Minibinder design against a partial phage integrase from Parasynechococcus marenigrum

Target sequence: MRKSGVVRMPQTSLNDSQVRALQAGPKRSTHALGNSLLLVVEPALKGGSKRFVGRYRFPPGRSGKQKEYSLGVYGRGHGQLTLKEARDTWTKIRAWGLDSGEDLHVYKQSVLPA

Starting binder: QEEEERELLRRMRRARNEVFRERFAEEMRRRGRERFSSLELLDLFVDGYRRFAGSAEAREIMAAAAAQ

Computed backbone of the complex, before any changes:
Amino acid sequence: MRKSGVVRMPQTSLNDSQVRALQAGPKRSTHALGNSLLLVVEPALKGGSKRFVGRYRFPPGRSGKQKEYSLGVYGRGHGQLTLKEARDTWTKIRAWGLDSGEDLHVYKQSVLPA
Amino acid sequence: QEEEERELLRRMRRARNEVFRERFAEEMRRRGRERFSSLELLDLFVDGYRRFAGSAEAREIMAAAAAQ
Repeated sequence: MRKSGVVRMPQTSLNDSQVRALQAGPKRSTHALGNSLLLVVEPALKGGSKRFVGRYRFPPGRSGKQKEYSLGVYGRGHGQLTLKEARDTWTKIRAWGLDSGEDLHVYKQSVLPA
Repeated sequence: QEEEERELLRRMRRARNEVFRERFAEEMRRRGRERFSSLELLDLFVDGYRRFAGSAEAREIMAAAAAQ
């Protein structure tokens, strides 16, 4: 397997085993998952939950404001996201935002009461 | 004026959400009581958004916004 770096930047992103093994420390920590998706680990004193957060700009482009979109909590339980689900969801909602020109919070506002 | 633009945006949001809720209700009936994963819910939302974007109501609202 050869990574050239010419077509696409190499991504130092965690796999599922690495996400599972992450431990909470005294401070909030942030780990890159690629595609502007982050894993946020809350401090141990706050429970140490692992959350997926996507960073984006709105409007799109360098002049847009930087915003964060919270996808949910890492896990296999009801209402939680596996790493694969988080990556797939983030990819799809980003694509929708670019295609539609809408801020991503529009999706959240549409489905939140459910 | 600013208030008219805000009202058009609220109207757009309400109309779009209605299409999504209709799509969601259709899938609930088709599946019975199954829950939706995050991806499935996103797919339903995107489908409803696309249906709304092609609707006569969406065209009316966009035309009203363009006329200012």

All structures and effects on binding described here come from computation, and none has been measured in an experiment.

The first variant carries A25→R in the binder's first helix, and predicted binding is essentially unchanged. Neither it nor the starting design can be placed reliably on the target, so the long, charged side chain has no identifiable partner. The starting design remains the baseline, the best design so far.

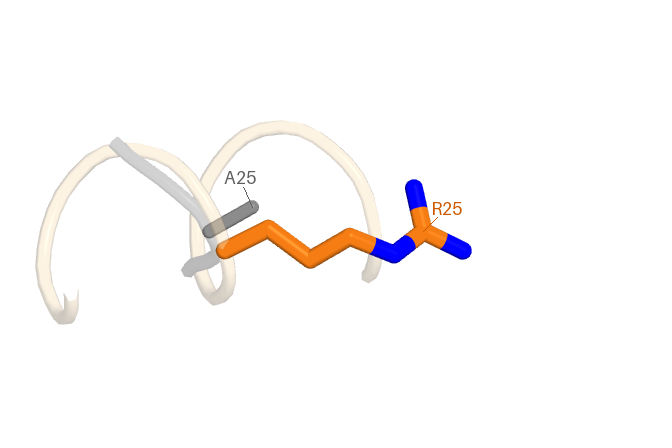
A25→R, with no target residue near enough to draw; close-ups show the old side chain in gray, the new one in orange and target residues in blue. Each close-up shows one of several predicted models, with close polar atoms joined by dashes; the discussion ignores those that don't recur across predictions.

Y49→F, in the binder's second helix, is predicted to bind more weakly. The swap keeps the aromatic ring and removes its hydroxyl, but with the docking uncertain on both sides, no lost contact can be blamed.

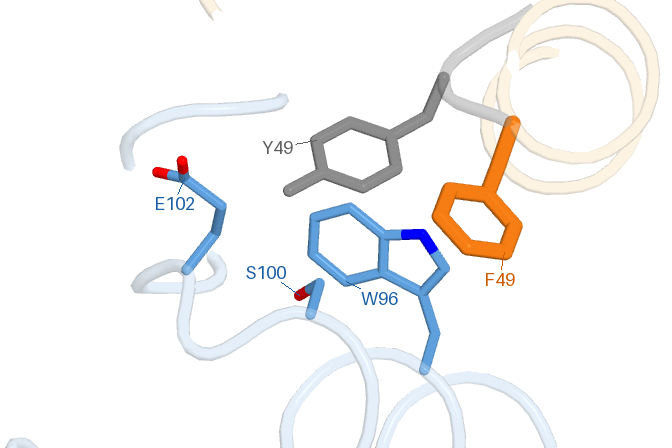
Y49→F with target W96, S100 and E102.

The second-helix swap L39→Q also ranks lower. A polar amide replaces a hydrophobic side chain, and the binder still lacks a dependable position from which to explain the drop.

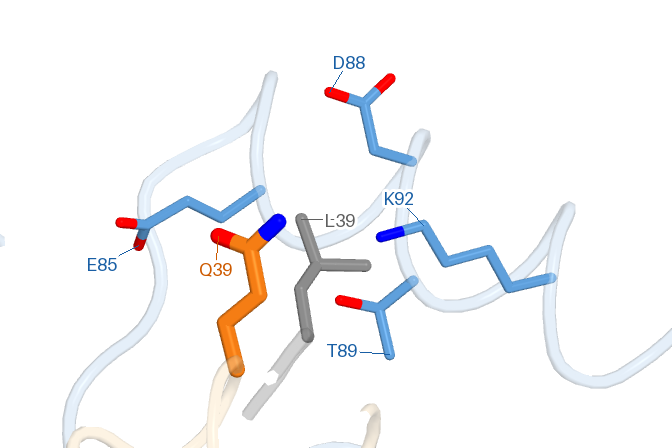
L39→Q with target E85, D88, T89 and K92.

Next door, S38→R leaves the modelled interaction about where it was. The added length and positive charge do not settle the binder on a site, and serine stays.

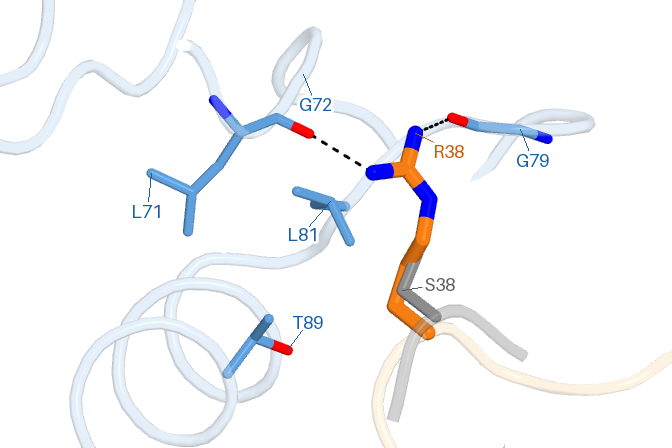
S38→R near target L81 and T89.

With V46→L, the design ranks level with the baseline. This slightly enlarges a hydrophobic side chain on the second helix, but the placement remains unresolved and the swap is dropped.

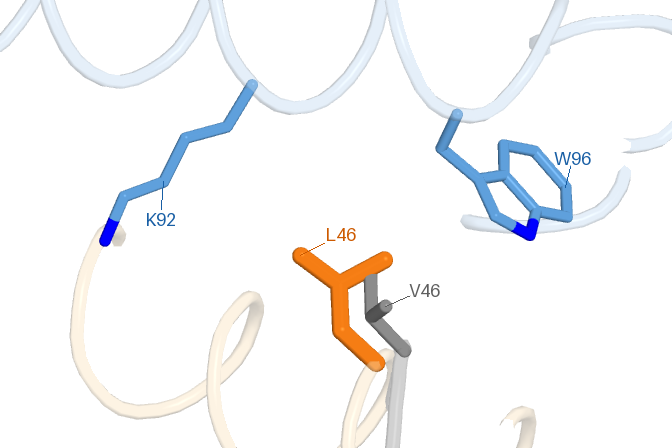
V46→L with target K92 and W96.

Y49→Q is disfavored by the calculation. Glutamine can still form hydrogen bonds but has no ring, and again there are no trustworthy contacts to account for the result.

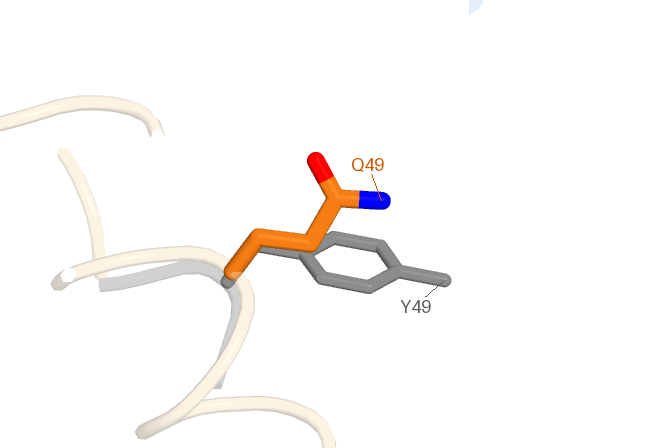
Y49→Q, with the old binder laid onto the new pose and no target residue near enough to draw.

Y49→W makes little difference to predicted binding, and tyrosine is retained. Tryptophan, like tyrosine, combines an aromatic ring with a hydrogen-bond donor, whereas phenylalanine and glutamine each offer only one of these. The position may prefer both, though the uncertain docking leaves this a guess.

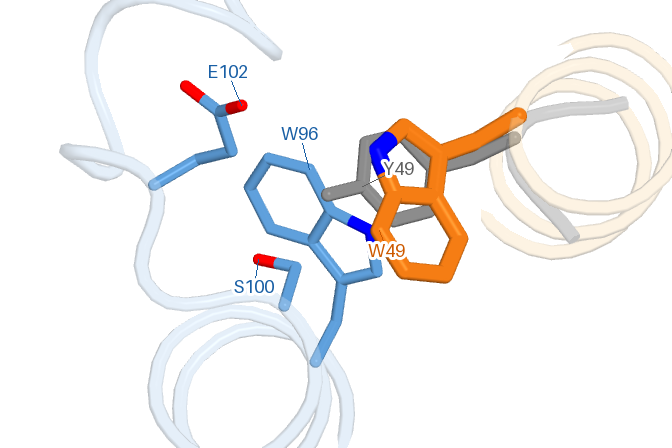
Y49→W with target W96, S100 and E102.

R33→W, in the loop between those two binder helices, makes predicted binding much stronger. The arginine design has no settled position, whereas this one docks with W33 against target V111 and A114, near the end of the target chain. A broad indole ring suits these small nonpolar side chains better than a flexible, charged one, and probably anchors the binder. This variant becomes the baseline.

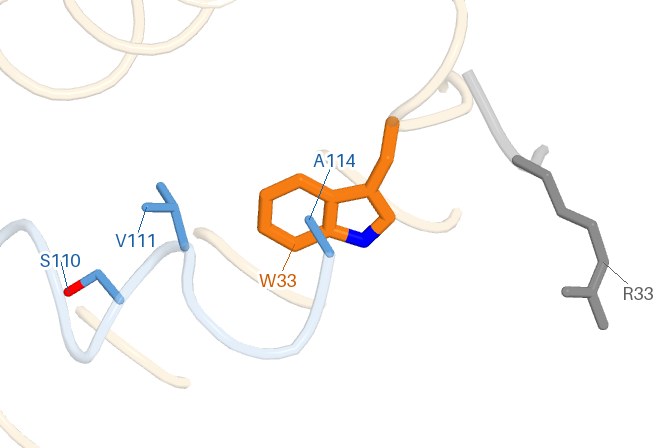
R33→W with target S110, V111 and A114, the old binder laid onto the new pose.

On the new baseline, D43→E ranks far lower. D43, on the binder's second helix, forms a salt bridge with target K92, while E43 merely rests against that lysine. The charge is the same, so the extra methylene probably carries the carboxylate out of position for pairing.

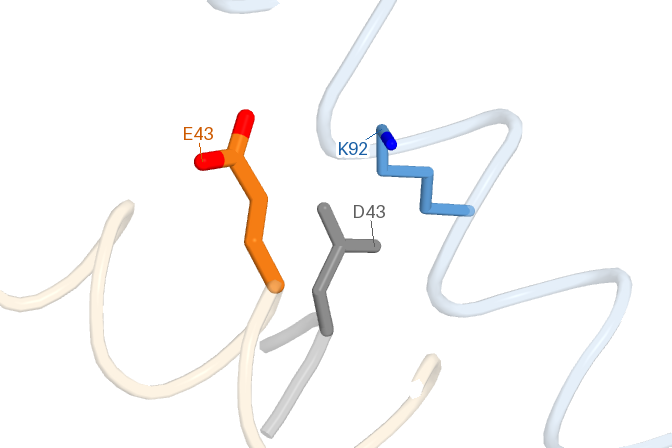
D43→E with target K92.

The modelled interaction gets much weaker with L42→Q. In the baseline, this second-helix leucine nestles among target T89, K92, I93 and Y107, and with glutamine the binder loses its defined placement. Burying an amide against a largely nonpolar surface is likely to be costly.

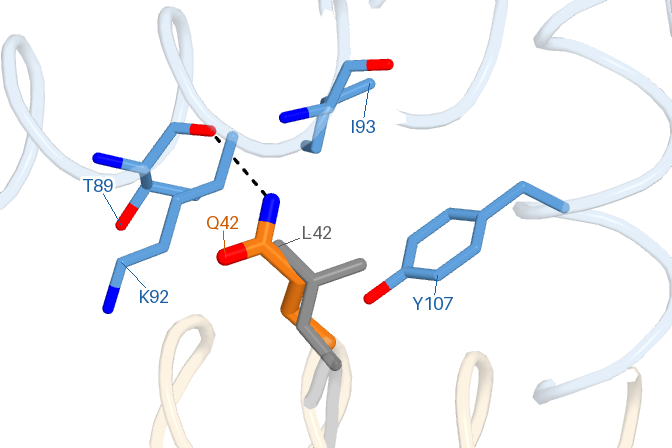
L42→Q with target T89, K92, I93 and Y107.

N17→D, on the first helix, is strongly disfavored by the calculation. N17 hydrogen-bonds to target E102, and the aspartate variant no longer docks reliably. The two side chains are nearly the same shape, which points to chemistry: a donor is replaced by a negative charge that would repel the glutamate.

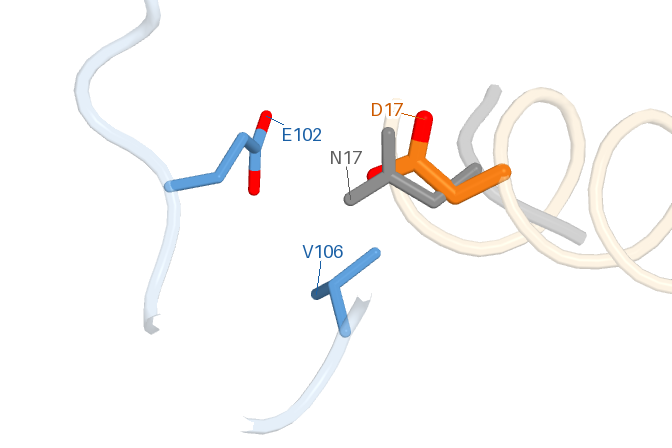
N17→D with target E102 and V106.

The F45→H variant is predicted to bind far more weakly. From the second helix, F45 lies against target W96, Y107 and S110, but with histidine no clear arrangement emerges. A smaller, more polar ring presumably makes a poor partner for the two target aromatics.

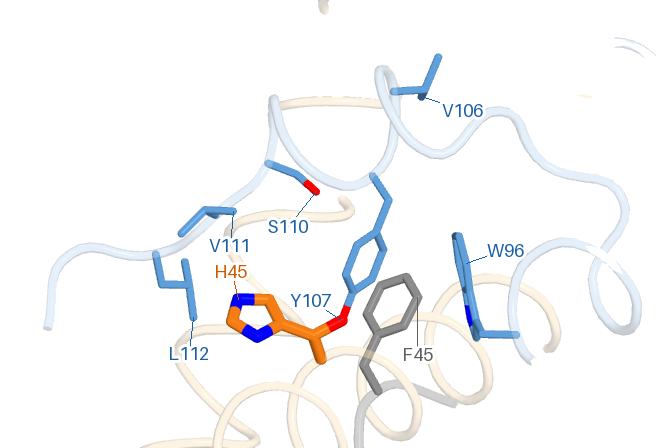
F45→H near target W96, Y107 and S110.

When A25→R is made again, now with W33 present, predicted binding is stronger. Alanine has no consistent contact with the target, while arginine hydrogen-bonds to the backbone of target Q109, S110 and L112 and leans on S110. Here a target helix ends, which typically leaves carbonyl oxygens free to accept hydrogen bonds from a guanidinium group. The same swap was neutral earlier, perhaps because the binder was not yet held within reach of them. R25 joins W33 in the baseline.

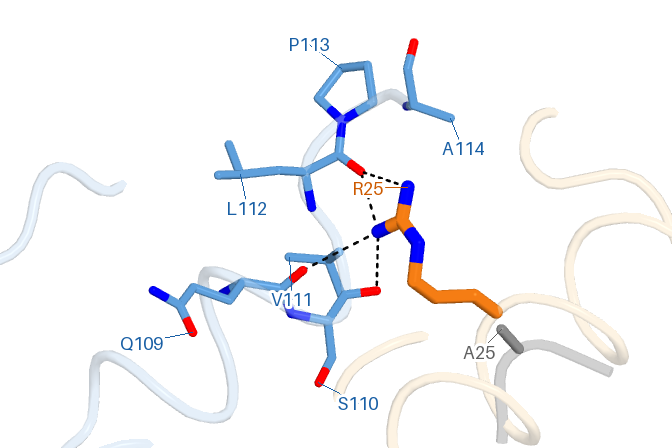
A25→R near target Q109, S110 and L112.

R25→W then ranks much lower. Tryptophan touches target V111 but gives up the arginine's backbone hydrogen bonds. Elsewhere, binder R21 and F45 lose contact with target S110, and binder L39 picks up target L81. The bulky ring seems to shift the binder as well as removing its polar attachment.

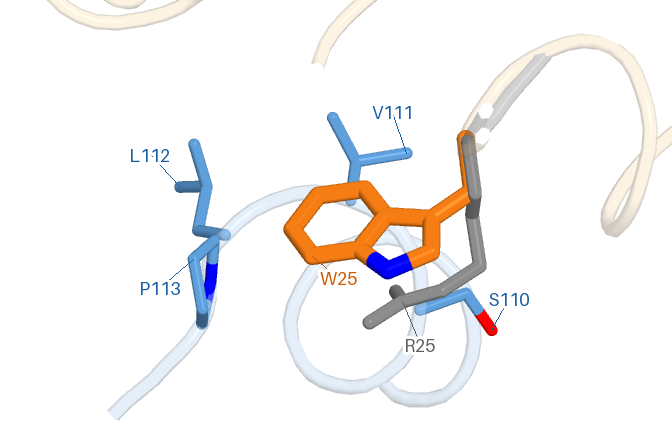
R25→W with target S110, V111, L112 and P113, the old binder laid onto the new pose.

Repeating L39→Q on this baseline makes the modelled interaction stronger. Leucine sits against target D88, T89 and K92, whereas glutamine contacts target E85 and hydrogen-bonds to T89. This stretch of target helix is polar and charged, so an amide plausibly fits it better. The swap's poor showing in the starting design may reflect the lack of a stable docking in which to form that bond. Q39 is carried forward with R25 and W33.

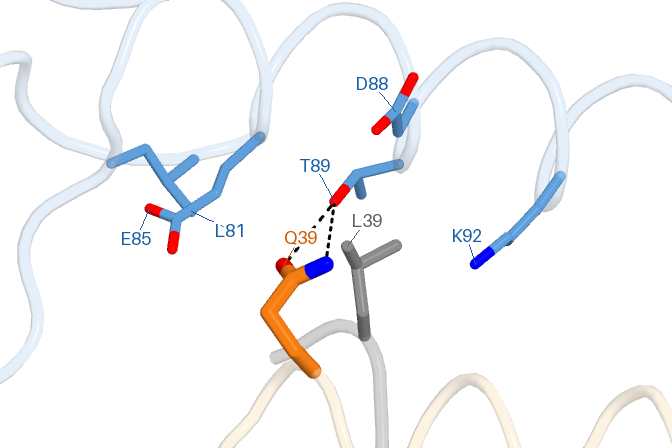
L39→Q near target E85, D88, T89 and K92.

R25→Y brings a large drop in predicted binding. The hydrogen bonds to the backbone of target Q109, S110 and L112 disappear, and tyrosine finds no lasting contact in their place. Taken with alanine and tryptophan, this suggests that the site rewards arginine's reach, charge and multiple donors, for which bulk is no substitute.

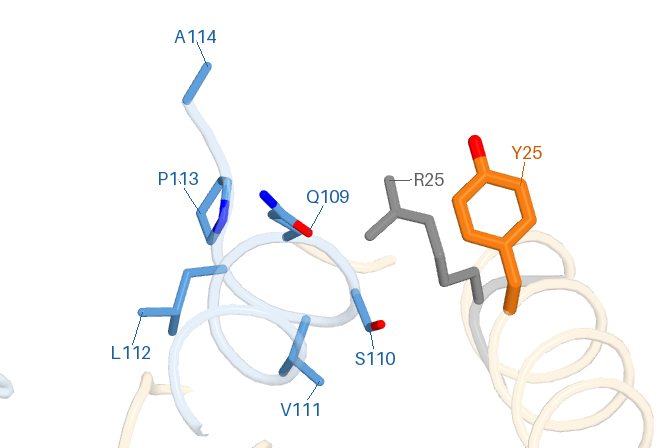
R25→Y near target Q109, S110 and L112.

R16→M, on the first helix, is heavily disfavored by the calculation. The arginine only grazes target D99 and S100, yet the methionine variant has no reliable docking. Such slight contacts do not explain so large an effect, although a longer-range attraction to D99 could contribute.

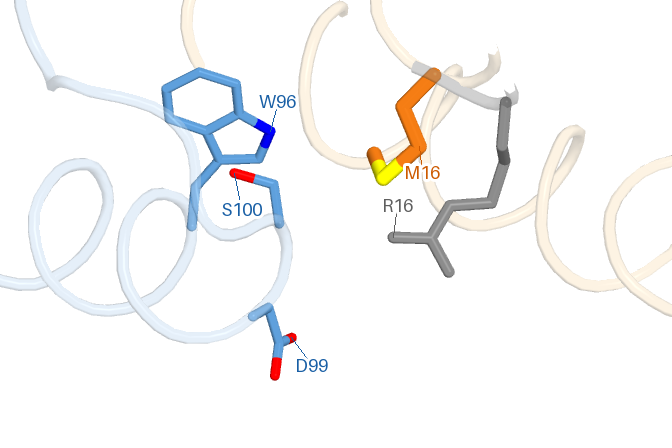
R16→M with target W96, D99 and S100, the variant laid onto the earlier design's pose.

The reversion W33→R is predicted to bind much more weakly. In the baseline, W33 covers target V111, L112 and P113, and restoring arginine leaves the binder's position uncertain again. Even with R25 and Q39 present, the interface appears to depend on this hydrophobic anchor.

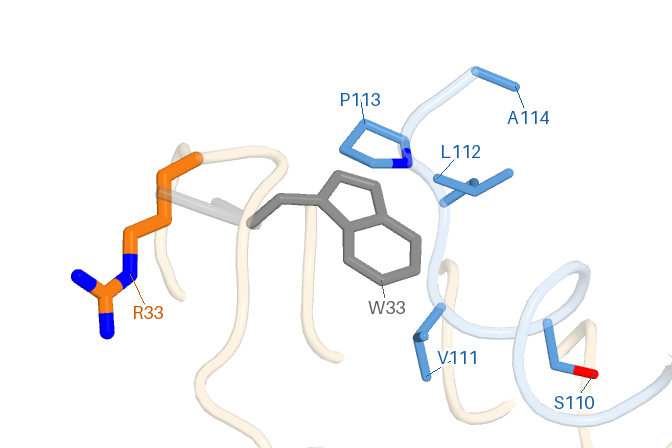
W33→R near target V111, L112 and P113, the variant laid onto the earlier design's pose.

With L42→K, the design ranks far lower. L42 fits against target T89, K92, I93 and Y107 and also has a backbone hydrogen bond to Y107, while the lysine variant cannot be placed with confidence. As with glutamine, the likely cost is burying a polar group, here perhaps compounded by repulsion from target K92.

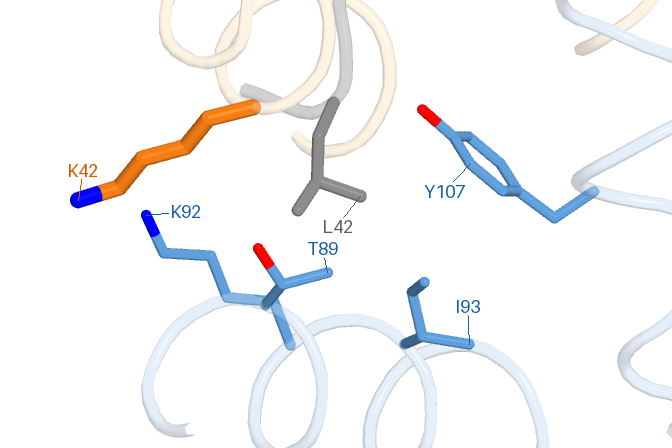
L42→K with target T89, K92, I93 and Y107, the variant laid onto the earlier design's pose.

The best design overall combines R33→W, A25→R and L39→Q. Its predicted binding is far stronger than that of the starting design, and its interface is modelled with confidence.

Final binder: QEEEERELLRRMRRARNEVFRERFREEMRRRGWERFSSQELLDLFVDGYRRFAGSAEAREIMAAAAAQ

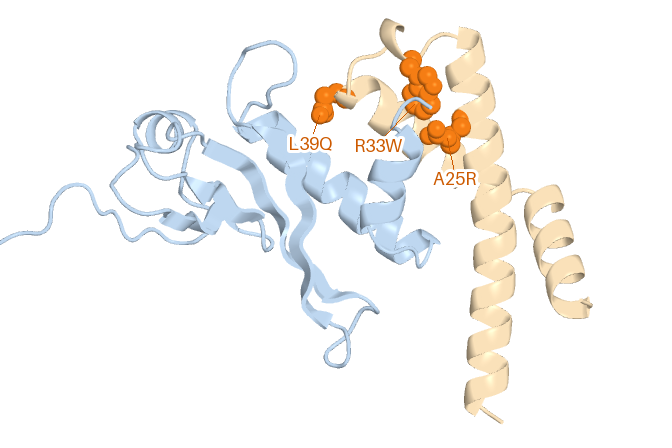
The final complex, with the target in pale blue, the binder in pale orange and side chains that differ from the start as orange spheres.

Against this target, the predictions favor a few hydrophobic anchors surrounded by well-matched polar contacts. The binder's loop needs a large nonpolar side chain such as W33 on target V111, L112 and P113. The second helix supplies L42 against target T89, K92, I93 and Y107, and F45 against target W96, Y107 and S110. Binder Y49 also rests on target W96 and S100, and binder R21 on target V106 and S110, but Y49 was varied only before the docking settled and R21 is untested.

At the polar positions, the calculation prefers a neutral donor at binder position 17 for target E102 and the S100 backbone, arginine at 25 for the backbone of target Q109, S110 and L112, glutamine at 39 for target T89, and aspartate at 43 for target K92. Arginine is also worth keeping at 16, though the reason is unclear. The predictions argue against polar or charged replacements at binder positions 33, 42 and 45, aromatics at 25, a negative charge at 17 and a longer acid at 43. They also favor retrying swaps once a binder has a settled position, since R25 and Q39 help only after W33 is in place.